# Editing an antibody Fv against a CZB domain-containing protein

Target, a CZB domain-containing protein from Accumulibacter sp.: MLWGTLKWTRGVDKVKELDAALAAHVVWMSDLRQAIVNATATPGVECVRADDKCPFGRWLYGSSLSLEERATDYYREVRQLHAEFHEVGARVLELAGQGRVFEAYRILYGEYLTMSGRLALAIRAWQKALQQTD

Starting Fv: VH: QVQLVQSGAEVKKPGASVKVSCKASGYTFEIDILNWMRQAPGQGLEWMGWILIEGGYTTYADKFQGRVTFTLDTSISTAYMELSRLRSDDTAVYYCARLDVLSLYLDYWGQGTLVTVSS VL: DVVMTQSPLSLPVTLGQPASISCRSSQSLLELGGKPLFHWYLQKPGQSPQLLIYLVSNRASGVPDRFSGSGSGTDFTLKISRVEAEDVGVYYCMQVHENVITFGQGTKLEIK

Co-folded model of the target and the binder:
């Protein structure tokens, strides 16, 4: 799975960027489960840990968002949760690569699912706010 | 309501094999780790290994490696433990138990299956 | 290669008196949220084992408050403040480490 395969458009399609981020989370869950089953750490723990290399991260830290948009509580919460989400995914992948099945599964179905849900809710709240300002 | 129901008692001769079933009900048989233990008469609990329901990945205790096989039939929510080349010291009650993936303790146990190995 | 050593292995107790069971691991245990992955089970006569205490000190559902667990590092203790007739059975400690489950030898609690 390559985070960079999604195309990001300039700021007029912010709701679509947030939709794409939600869709990517589902695929990543499946990839982490497969990593545990296969005892692999692909594509690499530090690659997964970095929250600024995936398409959504590049958008969050890129020039598409104004200073005003970056000052919103919506942006700040999504950015924070997205960073935490990457950190938890990296911990699962690290344990998977070490063959530590019990610990990897516990994080995946515990903390990872909780973080994924929180991030999804924050993304949807931001989408709703963007639609209402029009 | 979560239940693990094991197959009935078995009497076997040395050199034979035994296959014990463990049928799950009251929860989704997809994401759990199922463990097998045994207990010889008057003795303590001995861990035999586990099977990861998702994908069927197994780990066997060193003592049983090469003699024990865990399998699944997910269509009927059932796990199996097969022990081959039976000896008299394999006489024991065999248990399956579910490992809770969040707290990593054995939360539900089967009722046990007595396997007697005698000539 | 974690070995769990219980003491005593046989524990005759007078009804109403306290009881204490010790479990020592051969090495530090894996932790979950800062607590060792260490549990106590009770196997009453003729029954399957039942969870008694999980993550060192948490009582399982339905377990009376006369049962308590404690410990850290490699030393763990189960205490019963006042033994009752229904407490008869074999107590096992259990740990989880690197995909392996290990039980202690068991402590048989009997009423004198």
């Amino acid at each position: 799975m390559l985070w960079g395969t999604l195309k990001w458009t300039r700021g007029v399609d912010k709701v679509k960027e947030l939709d794409a981020a939600l869709a990517a989370h589902v695929v990543w869950m499946s990839d982490l489960r497969q990593a545990i089953v296969n005892a692999t750490a692909t594509p690499g723990v530090e690659c997964v840990r970095a929250d600024d290399k995936c398409p959504f991260g590049r958008w969050l830290y890129g020039s598409s968002l104004s200073l005003e948009e970056r000052a919103t509580d919506y942006y700040r919460e999504v950015r924070q949760l997205h960073a935490e989400f990457h950190e938890v995914g990296a911990r699962v992948l690290e344990l998977a690569g070490q063959g530590r099945v019990f610990e990897a599964y516990r994080i995946l179905y515990g903390e990872y699912l909780t973080m994924s849900g929180r991030l999804a809710l924050a993304i949807r709240a931001w989408q709703k706010a963007l639609q209402q300002t029009d | 309501q979560v239940q693990l129901v094991q197959s009935g008692a078995e009497v076997k001769k040395p050199g034979a094999s035994v296959k014990v079933s463990c049928k799950a009900s009251g929860y989704t048989f997809e994401i759990d780790i199922l463990n097998w233990m045994r207990q010889a008469p008057g003795q303590g609990l001995e861990w035999m290994g586990w099977i990861l329901i998702e994908g069927g990945y197994t780990t066997y205790a060193d003592k049983f490696q090469g003699r024990v096989t865990f399998t699944l039939d997910t269509s009927i929510s059932t796990a199996y433990m097969e022990l081959s080349r039976l000896r008299s010291d394999d006489t024991a009650v065999y248990y399956c138990a579910r490992l809770d993936v969040l707290s990593l303790y054995l939360d539900y146990w089967g009722q046990g299956t007595l396997v007697t190995v005698s000539s | 290669d974690v070995v769990m050593t219980q003491s005593p292995l046989s524990l005759p107790v007078t009804l109403g008196q306290p009881a204490s069971i010790s479990c020592r691991s051969s090495q530090s245990l894996l932790e979950l949220g800062g607590k060792p992955l260490f549990h106590w089970y009770l196997q009453k006569p003729g029954q399957s084992p039942q969870l008694l205490i999980y993550l060192v000190s948490n009582r399982a559902s339905g377990v009376p408050d006369r049962f308590s667990g404690s410990g850290s590092g490699t030393d763990f203790t189960l205490k019963i403040s006042r033994v009752e007739a229904e407490d008869v059975g074999v107590y096992y400690c259990m740990q989880v480490h690197e995909n392996v489950i290990t039980f202690g030898q068991g402590t048989k609690l009997e009423i004198k």

The site was mostly helical, drawing on target residues from Arg33 to Ala39 and from Arg91 to Glu111. Binder residues carry H: (heavy) or L: (light), target residues have no prefix, and numbering is sequential along each chain. All structures and outcomes were computed, and none was confirmed by experiment.

## CDR-H2 and the surrounding loops

Step 1 was H:Y57R, predicted to come out ahead of the starting design. The starting Fv could not be placed reliably on the target, whereas the variant settled into a pose with H:Arg57 hydrogen bonded to the backbone of Ile36. Arginine's reach and hydrogen bond donors probably helped anchor CDR-H2. This became the running best.

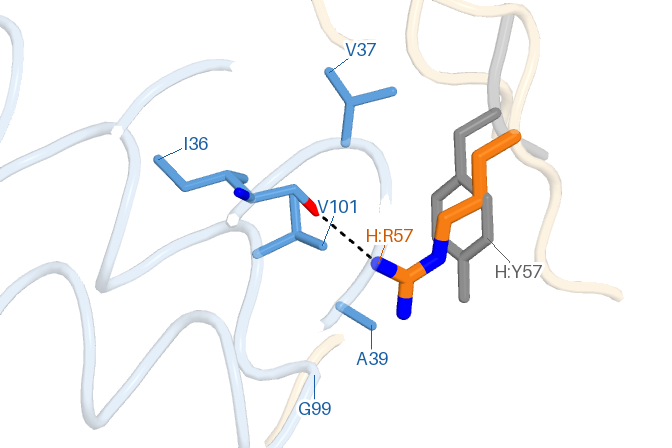
H:Y57R near target Ile36, Val37 and Gly99, with the old side chain gray, the new one orange and target residues blue. Only one of the repeated predictions is pictured each time, with dashes for its possible hydrogen bonds; only those that persist from model to model count as bonds in the text.

The computed call for step 2, H:V101I/L:L32S/L:P36I, was that binding stayed about flat. H:Ile101 lay against Tyr109 where valine had met Tyr105. L:Ser32 only grazed Arg106, which leucine had packed against, while H:Leu104 gained contact there. Neither residue at L:36 engaged the target steadily. Gains and losses may have cancelled, and the edits were dropped.

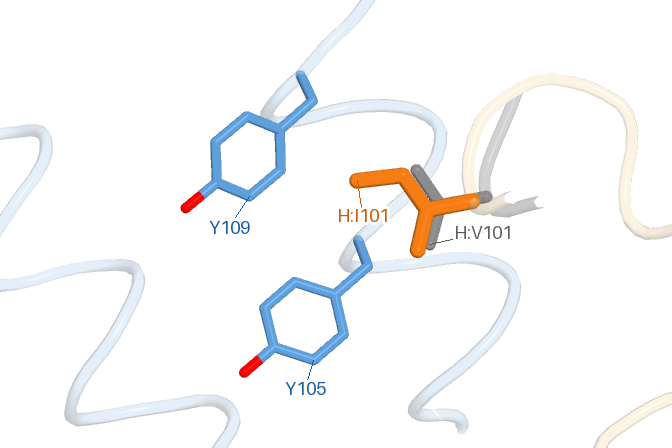
H:V101I with target Tyr105 and Tyr109.

In step 3, the L:N99D form was predicted to grip about as tightly as the running best. Asparagine had hydrogen bonded to the backbone of Gly99, Val101 and Phe102. Aspartate lost the Gly99 bond, kept the others and packed against Arg100, Val101 and Phe102. The trade seemed even, and asparagine stayed.

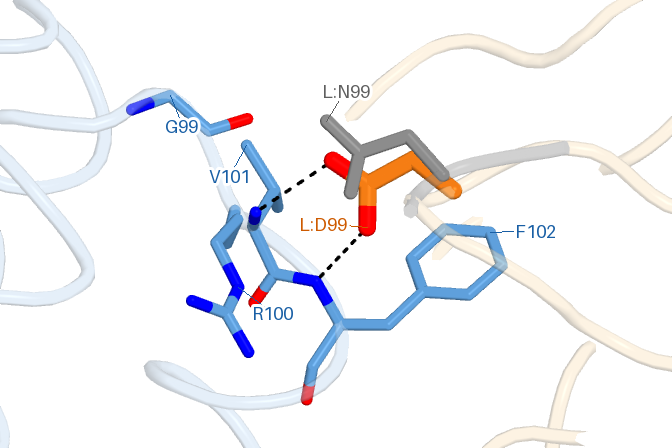
L:N99D with target Gly99, Arg100, Val101 and Phe102.

Step 4, H:L52K, gave a far worse predicted binder than the running best. Leucine had rested on Val37, Val101 and Tyr105, and with lysine no reliable pose emerged. Burying a charge in that hydrophobic patch was the likely cost, and leucine was retained.

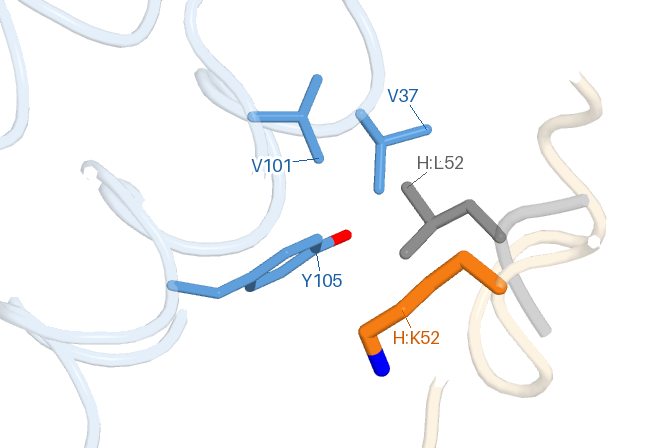
H:L52K with target Val37, Val101 and Tyr105.

## CDR-H1 and CDR-H3 at the target's aromatic residues

The step 5 mutant, H:I31V/H:I33F/L:L30V, looked like a setback in the prediction and was dropped. H:Val31 added Tyr105 to the existing Tyr109 contact, H:Phe33 added Val101 to Phe102 and Tyr105, and L:Val30 packed against Glu103, which leucine had only brushed. However, H:Leu52 lost Val37. The bulkier phenylalanine may have displaced CDR-H2, though no edit could be blamed alone.

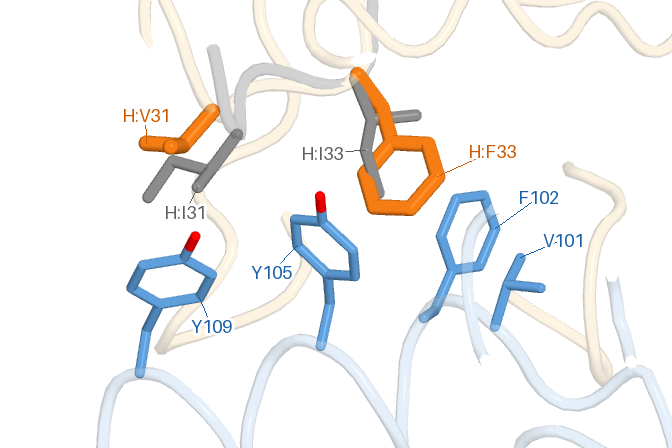
H:I31V/H:I33F with target Val101, Phe102, Tyr105 and Tyr109.

Step 6, H:L104I, drew a predicted call of worse and was discarded. Both isomers packed against Phe102, so the contacts did not explain the loss. Branching next to the backbone may have suited CDR-H3 less well.

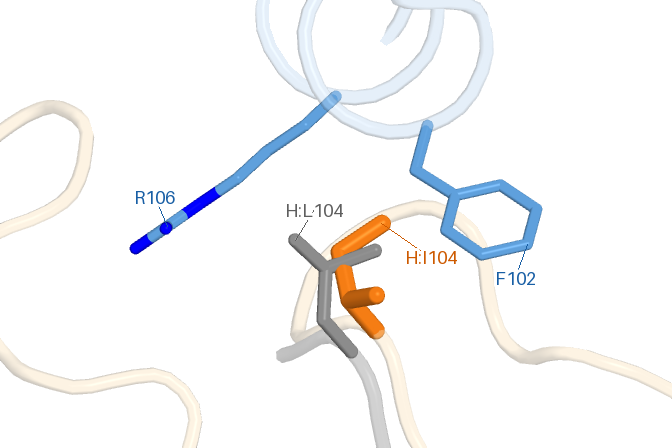
H:L104I with target Phe102 and Arg106.

If tested, step 7's H:I31Y/H:I33M/H:V101I was expected to fall far behind the running best. The original side chains had covered Tyr109, Phe102 and Tyr105, but the variant had no dependable placement. Larger or longer replacements perhaps crowded this aromatic surface, and none was kept.

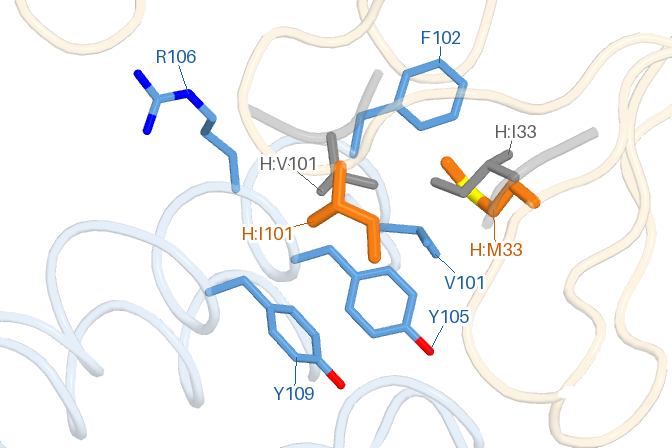
H:I33M/H:V101I with target Phe102, Tyr105 and Tyr109.

## The light chain around Glu103 and Arg106

For step 8, L:E31D/L:G33Y/L:N99D, the computed call was that binding went up. Neither L:Glu31 nor L:Gly33 had held a steady contact. Now L:Asp31 formed a salt bridge with Arg106, while L:Tyr33 lay against that arginine and hydrogen bonded to Glu111. L:Asp99 behaved as in step 3. Nearby, L:Leu32 moved from Arg106 to Leu95, H:Leu104 gained Arg106, and L:Ile101 gained Phe102.

Since L:N99D alone had been neutral, the CDR-L1 pair probably drove the gain, although their shares were not separated. All three edits entered the running best.

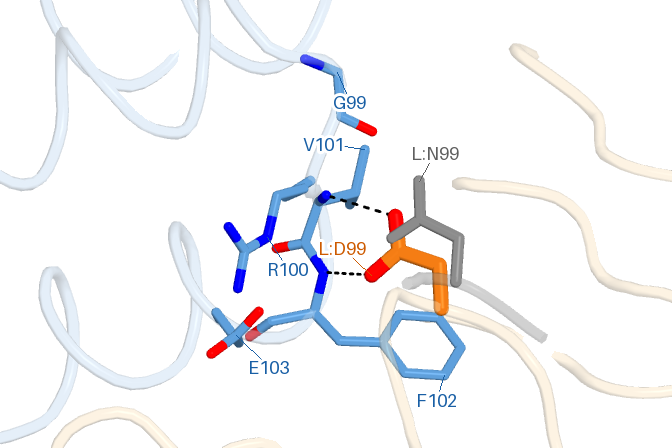
L:N99D with target Gly99 through Glu103.

The L:L37Y form in step 9 was modelled as gripping less tightly and was set aside. Leucine had scarcely reached Arg106, whereas tyrosine packed against it and hydrogen bonded to it. But Arg106 lost its salt bridge to L:Asp31 and its contact with H:Leu104, and L:Leu32 left Leu95. Like charges also drew close, L:Asp31 to Glu103 and L:Lys35 to Arg106. The ring apparently disturbed more than it supplied.

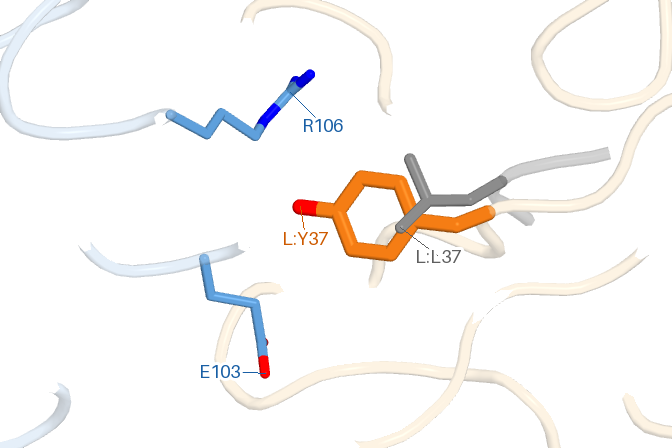
L:L37Y with target Glu103 and Arg106.

The step 10 variant, L:D31Y/L:L32N/L:D99F, was a far worse predicted binder than the running best. It replaced the Arg106 salt bridge partner, the leucine on Leu95 and the aspartate bonded to the Val101 and Phe102 backbone, and no trustworthy pose remained. Losing the polar anchors of both light chain loops was a plausible cause. The edits were dropped.

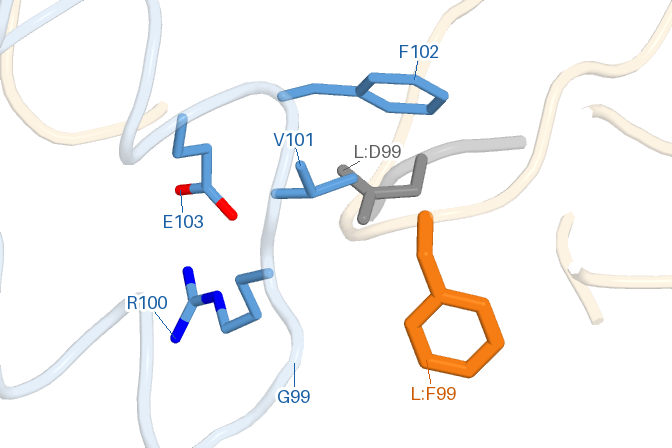
L:D99F with target Arg100, Val101 and Phe102.

Step 11's L:L32Y/L:L37Q/L:V96Y looked like a move backward in the model and was not kept. L:Tyr32 held Leu95 and added Arg91, with its backbone bonding to Glu103. L:Tyr96 held Phe102 and also bonded to Glu103, while L:Gln37, like leucine, only skimmed Arg106. Across the interface, hydrogen bonds from H:Glu54 to Gln34 and from H:Arg57 to the Gly99 backbone disappeared. Added light chain bulk may have shifted the Fv at CDR-H2's expense.

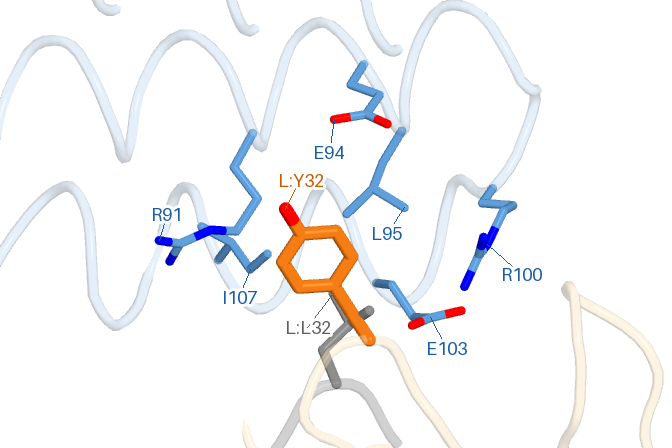
L:L32Y with target Arg91, Leu95 and Glu103.

## The heavy chain loops

Step 12, H:D32N, drew a predicted call of no real difference. Neither side chain touched the target consistently, which probably made the charge unimportant. Aspartate stayed.

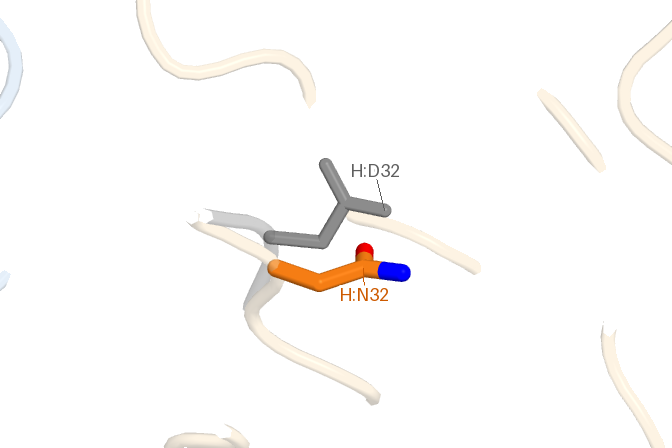
H:D32N, with no target residue near enough to draw.

Step 13's H:L52Y was expected to finish far behind the running best and was rejected. Tyrosine kept Val37 and Tyr105 but lost Val101, and the same CDR-H2 hydrogen bonds broke as in step 11. Taken with the lysine result, this suggested a patch that needed both nonpolar character and something close to leucine's shape.

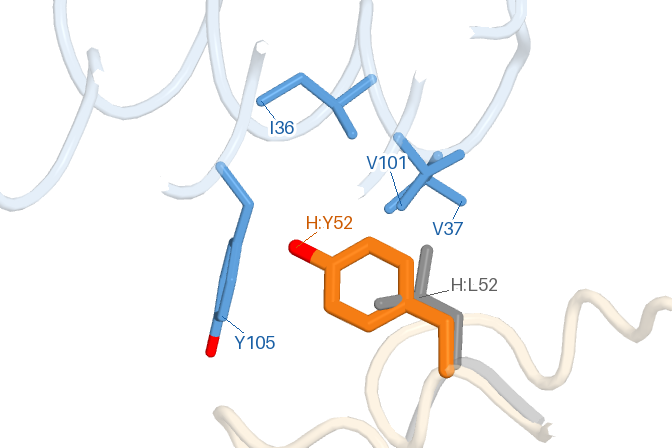
H:L52Y with target Ile36, Val37, Val101 and Tyr105.

The computed call for step 14, H:L52V/H:R57W/H:L104Y, was that binding fell sharply. The edits shortened the leucine on the hydrophobic patch, removed the arginine bonded to the Ile36 and Gly99 backbone, and enlarged the residue against Phe102 and Arg106. The Fv no longer docked convincingly. Any of these could have contributed, and all were dropped.

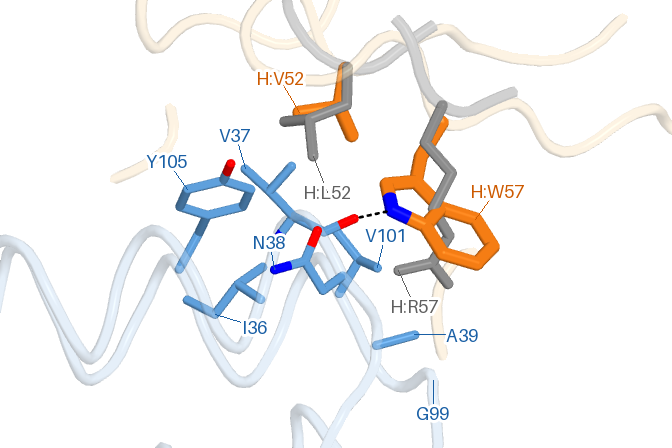
H:L52V/H:R57W with target Ile36, Val37, Gly99 and Tyr105.

## CDR-L1 and CDR-H2 on the flanks of the site

In step 15, the L:Y33F form was predicted to hold the target less tightly. Phenylalanine still lay against Arg106 and added Ile107, but could not hydrogen bond to Glu111. This single edit pointed to the hydroxyl as useful, and tyrosine stayed.

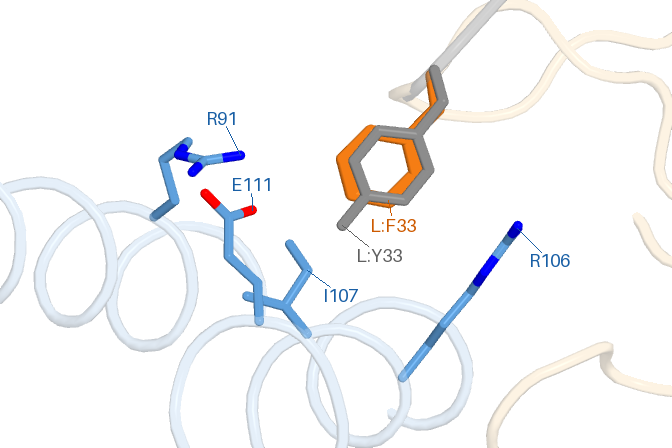
L:Y33F with target Arg106, Ile107 and Glu111.

Step 16, H:I33L/H:R57S/H:L102I, produced a worse predicted binder than the running best and was discarded. H:Leu33 kept Phe102 but lost Tyr105, and the short H:Ser57 gave up the bonds to Ile36 and Gly99. H:Ile102 preserved both the Tyr109 packing and the bond from its own backbone to Arg106, making the other edits the likelier causes.

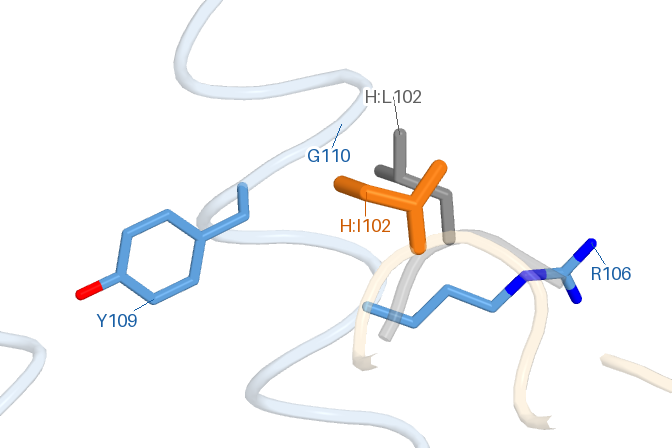
H:L102I with target Arg106, Tyr109 and Gly110.

The step 17 mutant, L:L32S, looked like an improvement in the prediction and was kept. Serine exchanged leucine's packing on Leu95 for side chain and backbone hydrogen bonds to Glu103. H:Leu104 gained Glu103 and L:Tyr33 gained Ile107, although L:Asp31 came near the like charge of Glu103. The same edit had been part of the neutral step 2, so its value may have depended on the remodelled CDR-L1 or been masked by its earlier companions.

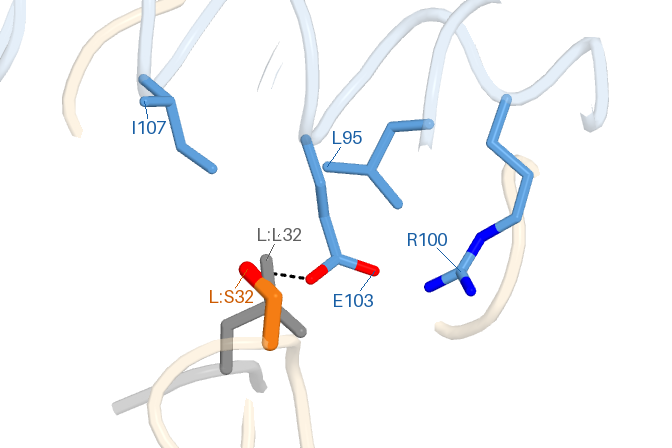
L:L32S with target Leu95, Glu103 and Ile107.

## The whole interface

The overall best design carried H:Y57R/L:E31D/L:L32S/L:G33Y/L:N99D. It was predicted to be far better than the start, with moderate confidence in the modelled interface.

Final Fv: VH: QVQLVQSGAEVKKPGASVKVSCKASGYTFEIDILNWMRQAPGQGLEWMGWILIEGGRTTYADKFQGRVTFTLDTSISTAYMELSRLRSDDTAVYYCARLDVLSLYLDYWGQGTLVTVSS VL: DVVMTQSPLSLPVTLGQPASISCRSSQSLLDSYGKPLFHWYLQKPGQSPQLLIYLVSNRASGVPDRFSGSGSGTDFTLKISRVEAEDVGVYYCMQVHEDVITFGQGTKLEIK

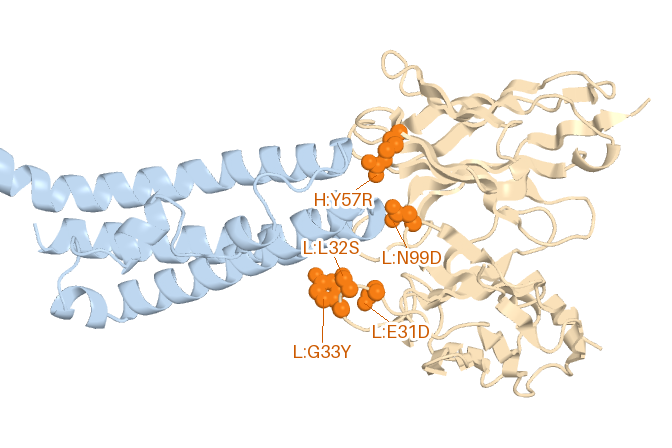
The final complex, with the target pale blue, the binder pale orange and side chains changed from the start as orange spheres.

The predictions favored a closely fitted hydrophobic center: H:Leu52 on Val37, Val101 and Tyr105, H:Ile33 and H:Leu104 on Phe102, and H:Ile31 and H:Val101 along Tyr109 and Tyr105. Around it they favored specific polar partners. These were a long hydrogen bond donor at H:57 for the Ile36 and Gly99 backbone, aspartate at L:31 for Arg106, serine at L:32 for Glu103, tyrosine at L:33 for Arg106 and Glu111, and aspartate or asparagine at L:99 for the Val101 and Phe102 backbone.

They disfavored lysine or tyrosine at H:52, isoleucine at H:104, tyrosine at L:37 and removal of the L:33 hydroxyl. Combinations that put new aromatic rings into the center also fared poorly, and extra local contacts often failed to help when established ones were lost elsewhere.